# Editing a minibinder against a bacterial MaoC-like protein

The target was a bacterial MaoC-like domain-containing protein, and the starting design was a 94-residue minibinder.

Target sequence: MNCDESREYIKIELCQLVRYAHASYDFNPIHTNKDQANKIGLHNVIAHGMYIMGIAAIELTKRFGINHIKEFSARFTSMTFPGEKIKTICTIEKNSLSGEIKVININEEIKLIGTFNLK

Starting design: QRPPPDLADFGAEFTVRPEPLGENFYRVDFFRERDGKRRFIFRVTVQILPDEGKVVIRSLETGKERVMPLEDFAFLLGAILGSAASAARRLFLQ

A model of the two together, with the target as the first chain:
Amino acid sequence: MNCDESREYIKIELCQLVRYAHASYDFNPIHTNKDQANKIGLHNVIAHGMYIMGIAAIELTKRFGINHIKEFSARFTSMTFPGEKIKTICTIEKNSLSGEIKVININEEIKLIGTFNLK
Amino acid sequence: QRPPPDLADFGAEFTVRPEPLGENFYRVDFFRERDGKRRFIFRVTVQILPDEGKVVIRSLETGKERVMPLEDFAFLLGAILGSAASAARRLFLQ
Repeated sequence: MNCDESREYIKIELCQLVRYAHASYDFNPIHTNKDQANKIGLHNVIAHGMYIMGIAAIELTKRFGINHIKEFSARFTSMTFPGEKIKTICTIEKNSLSGEIKVININEEIKLIGTFNLK
Repeated sequence: QRPPPDLADFGAEFTVRPEPLGENFYRVDFFRERDGKRRFIFRVTVQILPDEGKVVIRSLETGKERVMPLEDFAFLLGAILGSAASAARRLFLQ
């Protein structure tokens, strides 16, 4: 049964990145200042990689409960720009305590890929 | 072509371990994985205060705290992860 598929994309917006910068204390201007991003060849600011990892972690906590998460590991595979819509996909086999997770956009570009362990 | 700073760590993994310490109280450890080695970066505690509508994140190394609204609870793990990364960067740059 394929009940794990997420059908709901969320849109990444600049205001979220500014809010995240304040929460994380990560004020690297590549995330908040388009002119600084342009200087390094980006057409716009980019989301913090850790913000994308946090979005994936939210899906894990919604599904399994934070008390049951032993660890979550992730590797960043591409940048996420404001305006992109992303969703998180969790996959875990029946009776397993280990699963896989990825974050994709509407074009199926992978933003993050990782694994998690439950307890 | 040089990757952006967030992607400079291709081939590396970041690992987060939440550990319950009590009711509404967690220790969150942050690690970086590189070349098969796991390196501890940073640890915070997270205290959820439902009656006050807030969450408190505190560095055990520096004692510094950050407080955020409880209504961000679905956002909470993302903020915890980000705070851990930011605190680790500050510790290494000081």

The binder's first strand paired with a target strand, its F14 and V16 hydrogen-bonding through the backbone to target A74 and F72. Binder R17 and R38 formed salt bridges with target E71. Nearby, binder F75 and L81 rested against the target's helices, at Y20, Y51 and M53.

All structures and binding changes here were predicted by a model, not measured. Each variant was compared with the reference, the best design up to that point.

Variant 1. A79F and S83Q left predicted binding about the same. The new loop phenylalanine only grazed target A23 and S24, and the glutamine found no lasting partner. Neither larger side chain settled against the target, and the starting design remained the reference.

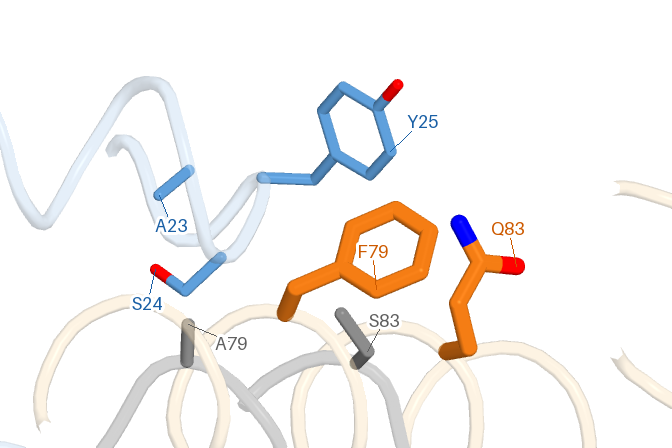
A79F and S83Q near target A23, S24 and Y25, with old side chains gray, new ones orange and target residues blue. These views use one predicted model apiece and draw its polar contacts as dashes; the text counts only contacts that most of the models share.

Variant 2. With L7D and R89V, predicted binding was essentially unchanged. The loop leucine had packed against target M79, whereas the aspartate lay against target I30 and hydrogen-bonded to H31, perhaps an even trade. Binder position 89 had no steady contact either way.

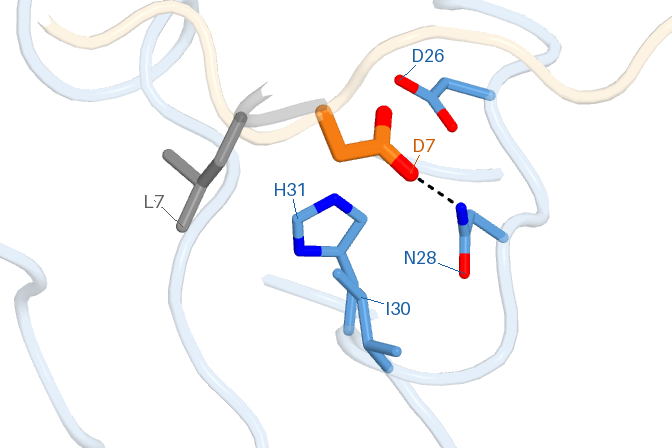
L7D near target D26, N28, I30 and H31.

Variant 3. Y26S and F30L weakened predicted binding. Binder Y26 had covered target I66 and hydrogen-bonded to N67, but the short serine hardly reached either. L30 also gave up the phenylalanine's faint contact with target M50. Losing the tyrosine was the likelier cause, though it was not tested alone.

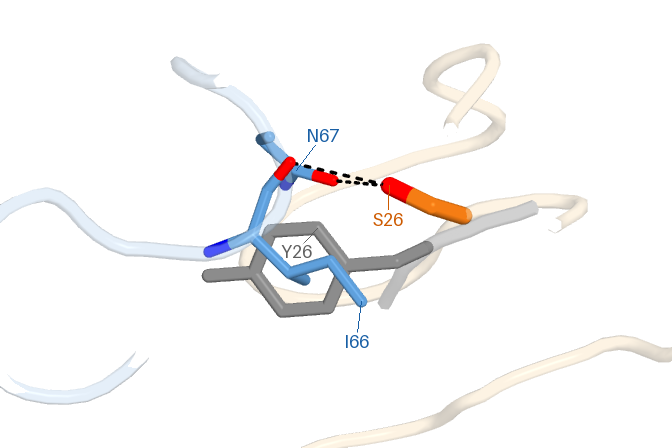
Y26S beside target I66 and N67.

Variant 4. L7V and A74I made little difference to predicted binding. The shorter valine loosened the contact with target M79, while the isoleucine reached a hydrophobic patch of target Y51, I55 and I58 that alanine had only skimmed. The gain and loss may have offset each other.

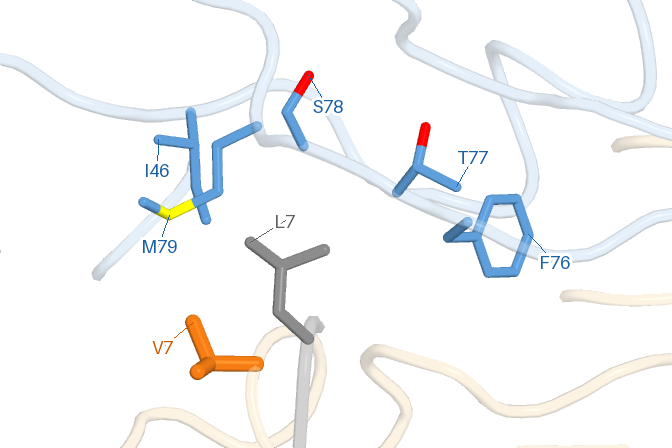
L7V near target I46, F76 and M79.

Variant 5. Predicted binding held level with F10N and V16W. The asparagine lost the phenylalanine's packing against target T77. The tryptophan kept the backbone hydrogen bond to target F72 and spread across A57, T61, I69 and F72, so this strand position appeared to have room for a large ring.

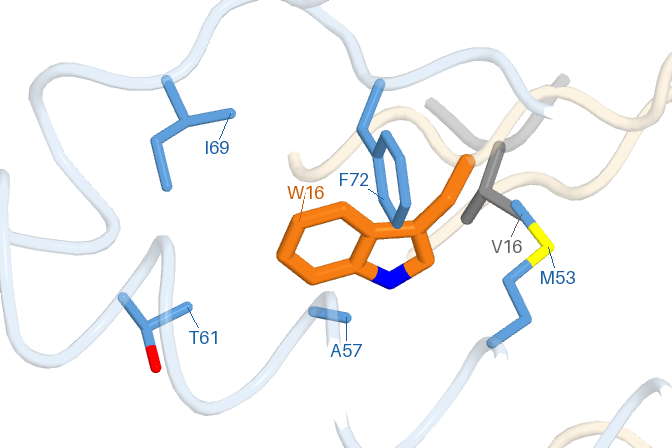
V16W among target A57, T61, I69 and F72.

Variant 6. L77P and R90N strengthened predicted binding. The leucine had only brushed target A57 and T61, whereas the proline nestled against Y20, Y51, G54, I55 and I58. Proline restricts the backbone and may have reseated this loop. In the second helix, N90 replaced the arginine's glancing contact with packing against target Y25 and D26 and a hydrogen bond to the backbone of S24. Either edit could have been responsible, and the gain came despite binder Y26 losing its bond to target N67. This variant became the reference.

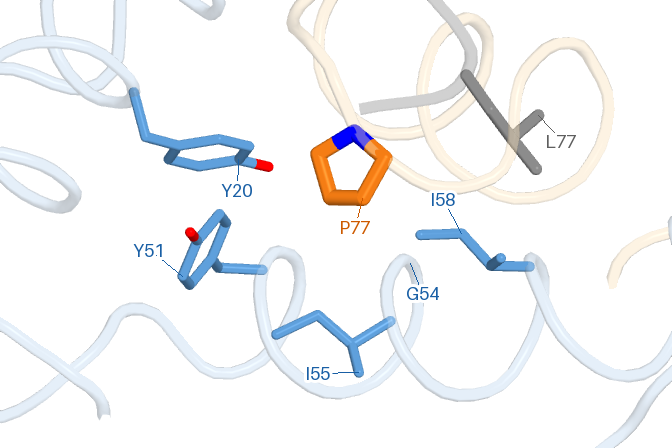
L77P against target Y20, Y51, G54, I55 and I58.

Variant 7. G82I and S83T made predicted binding much stronger. Glycine, lacking a side chain, had scarcely met the target, but isoleucine packed against target M53, G54 and A57. The small residues there plausibly left a hollow for it to fill. T83 lay against target Y20 and A23, where serine had made no steady contact, and binder Y26 regained its bond to target N67. Both edits were carried into the new reference, their separate contributions unknown.

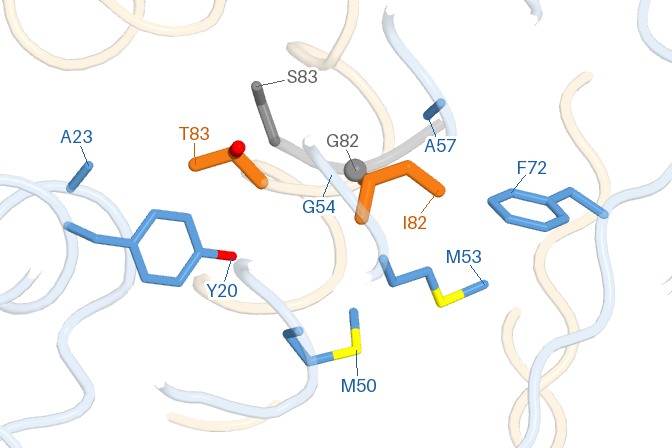
G82I and S83T with target Y20, A23, M53, G54 and A57.

Variant 8. L7V and A12W produced no clear shift in predicted binding. The valine only grazed target I30, which leucine had packed against in this reference. The tryptophan made little contact, and the backbone hydrogen bonds from binder positions 11 and 12 to target F76 disappeared. New packing by binder F10 and E13 may have compensated.

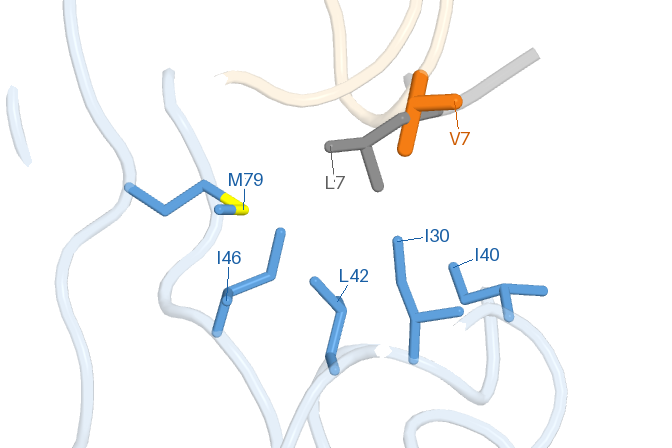
L7V near target I30, I40 and L42.

Variant 9. Predicted binding was weaker with G11Q and R17Y. The tyrosine still lay against target E71 but, being uncharged, could not keep the arginine's salt bridge. Binder positions 11 and 12 again lost their backbone bonds to target F76. Since variant 8 had tolerated that loss, the missing charge was the stronger suspect.

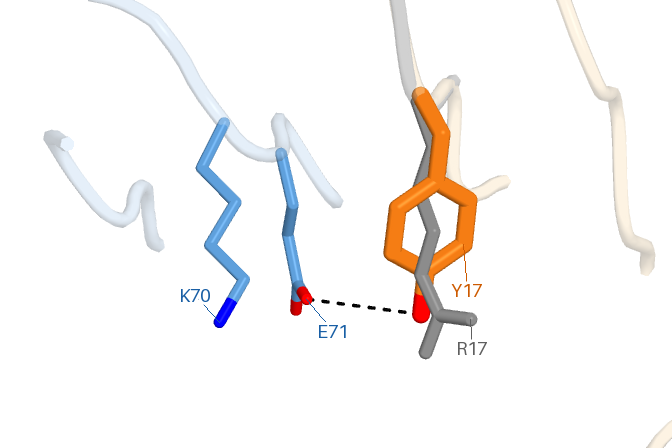
R17Y beside target K70 and E71.

Variant 10. E71D and F75L kept predicted binding near that of the reference. Binder position 71 lost only a marginal contact with target R19. The leucine preserved the phenylalanine's packing against target R19, Y20 and Y51 and also reached Q16, suggesting that a nonpolar side chain could serve here without a ring.

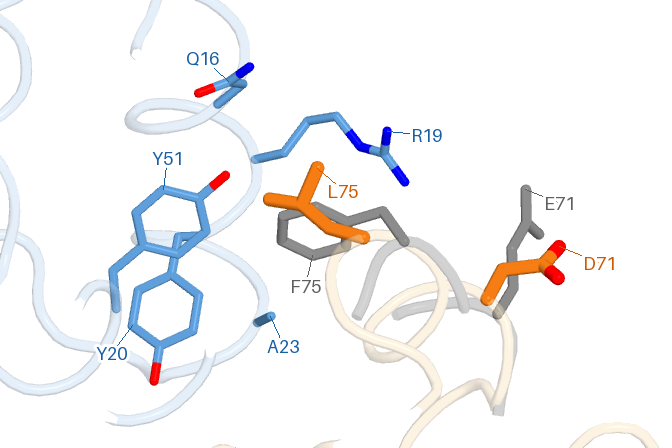
F75L and E71D near target Q16, R19, Y20 and Y51.

Variant 11. Y26F and F75Y gave weaker predicted binding. F26 still covered target I66 but lacked the hydroxyl to bond with N67. Y75 lost all steady contact with the target, and neighboring binder L76 came off target Y20. The added hydroxyl may have suited this site poorly, given that phenylalanine and leucine both fitted, although either edit could have contributed.

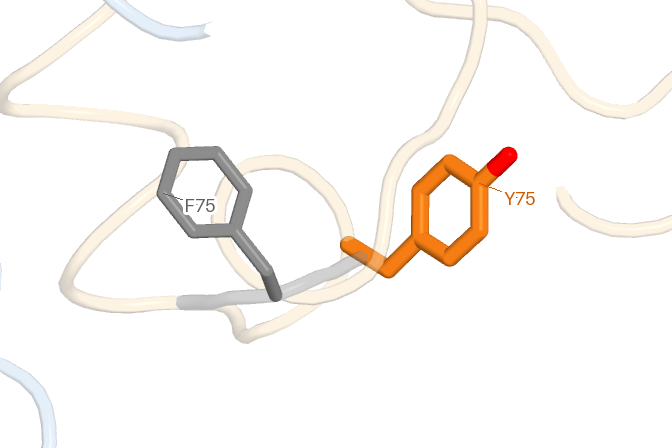
F75Y, with no target residue close enough to be drawn.

Variant 12. R66Y and N90F weakened predicted binding. Y66 packed against target Y25 in place of the arginine's hydrogen bond. F90 still touched target Y25 and D26, but its ring could not replace the asparagine's bond to the backbone of S24. Both edits removed hydrogen bonds at the same target patch, suggesting that packing alone was not enough there.

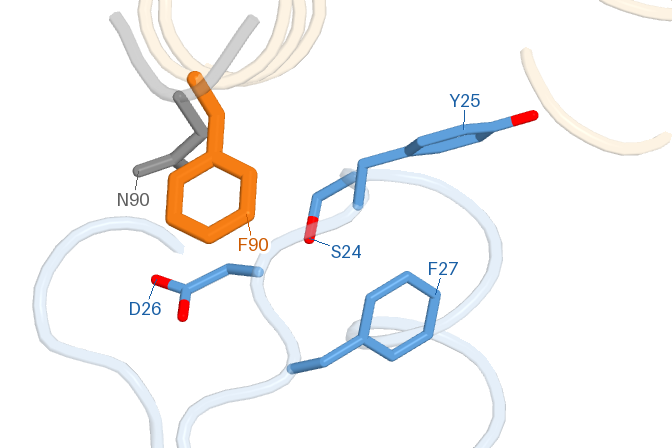
N90F beside target S24, Y25 and D26.

Variant 13. With I80V and I82Y, predicted binding stayed about level. Binder position 80 only brushed target I66 in either form. The tyrosine kept contact with target A57 and reached F72 instead of M53 and G54. Position 82 apparently accepted more than one bulky shape, with no evident benefit from the ring.

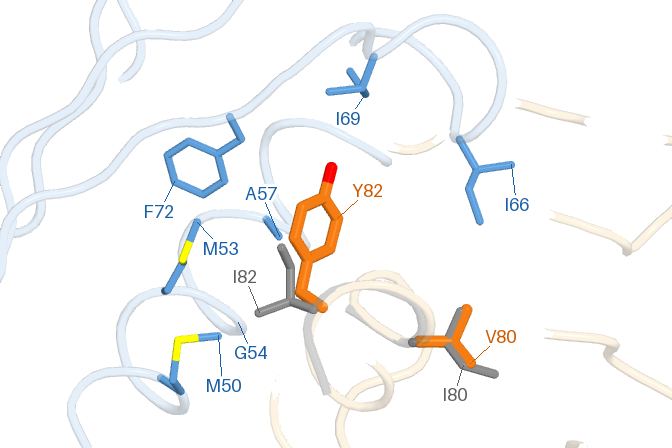
I82Y and I80V near target M53, G54, A57, I66 and F72.

Variant 14. Q1K and A87Q resulted in weaker predicted binding. The terminal glutamine had hydrogen-bonded to target H43 and the backbone of G41 and packed against L42, and lysine kept none of this. Q87 added a bond to the backbone of target A23, but binder R66 lost its bond to target Y25 and binder M68 lost its packing there. The longer side chain may have displaced them, though the terminal loss could also explain the result.

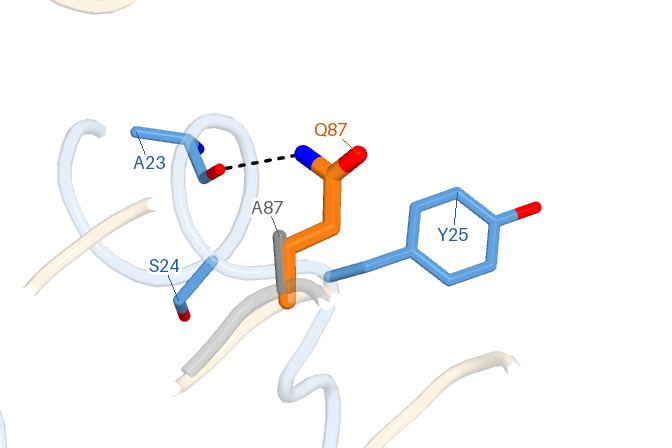
A87Q beside target A23, S24 and Y25.

Variant 15. Predicted binding weakened with R17Y and D72W. The tyrosine hydrogen-bonded to target E71 this time, but the salt bridges to it from both binder R17 and R38 were gone. W72 extended the aspartate's contact with target A23 to H22. Together with variant 9, this pointed to the value of positive charge opposite target E71, although R17Y was never tested alone.

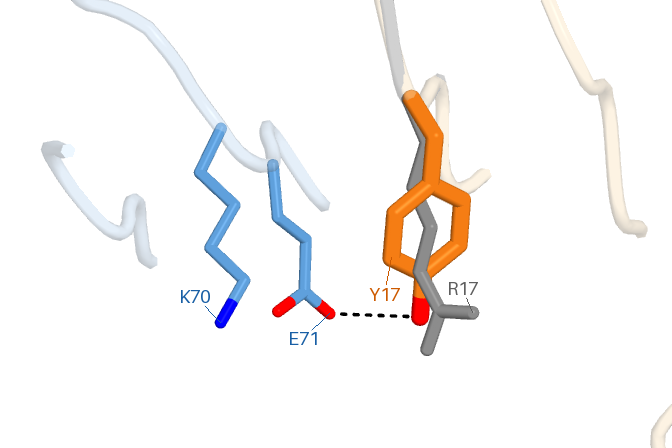
R17Y next to target K70 and E71.

Variant 16. A79H and A87R made predicted binding weaker. Both added contacts: H79 spread from target G54 to A57 and I58, and R87 reached past target S24 to hydrogen-bond with the backbone of H22 and A23. Yet binder R66 and M68 lost their hydrogen bond and packing at target Y25, as in variant 14, and binder Y26 lost its bond to target N67. The recurrence suggested that long side chains at position 87 disturbed their neighbors, though H79 may have shared the cost.

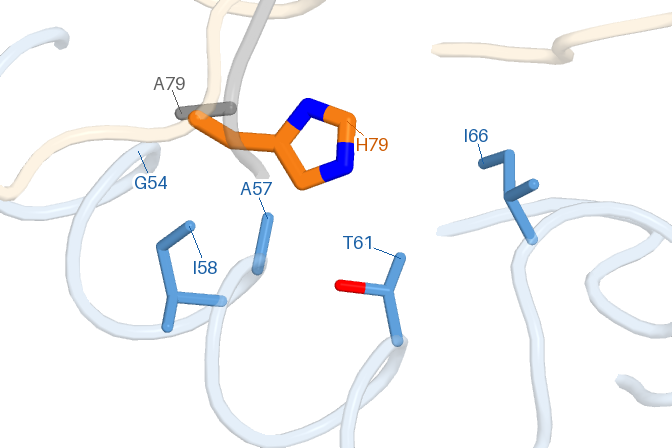
A79H near target G54, A57 and I58.

The best design overall was variant 7, carrying L77P, G82I, S83T and R90N. Its interface was confidently modelled, and its predicted binding was much stronger than that of the starting design.

Final design: QRPPPDLADFGAEFTVRPEPLGENFYRVDFFRERDGKRRFIFRVTVQILPDEGKVVIRSLETGKERVMPLEDFAFLPGAILITAASAARNLFLQ

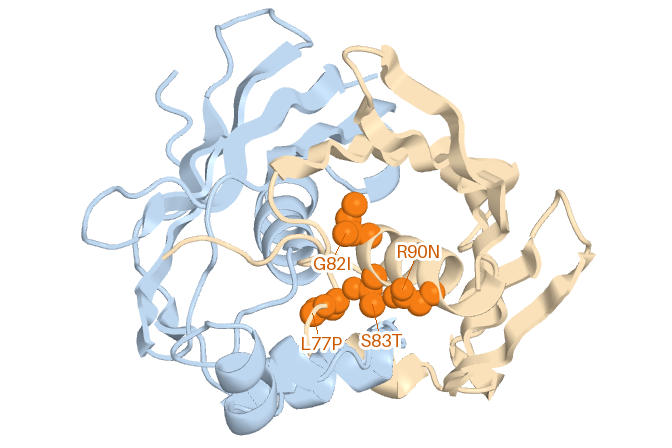
The final complex, with the target pale blue, the binder pale orange and side chains that differ from the start as orange spheres.

For this target, the predictions favor a binder that pairs a strand with target F72 through F76 and seats a helix and its preceding loop against the target's helices. In that helix, they favor a bulky hydrophobic residue at binder position 82 over target A57, with threonine at 83 against target Y20 and A23. Asparagine at 90 supplies a hydrogen bond to the backbone of target S24. In the loop, phenylalanine or leucine suits binder position 75. Proline at 77 arrived with a predicted gain, but in the final model it was binder L76 that covered target Y20, Y51 and I58.

Around this core, the predictions favor keeping binder R17 opposite target E71, binder Y26 against target I66 and N67, and binder R66 and M68 on target Y25. They argue against tyrosine at 75, long side chains at 87 and exchanging polar contacts for added bulk. Because every edit came in a pair, each of these preferences remains an inference.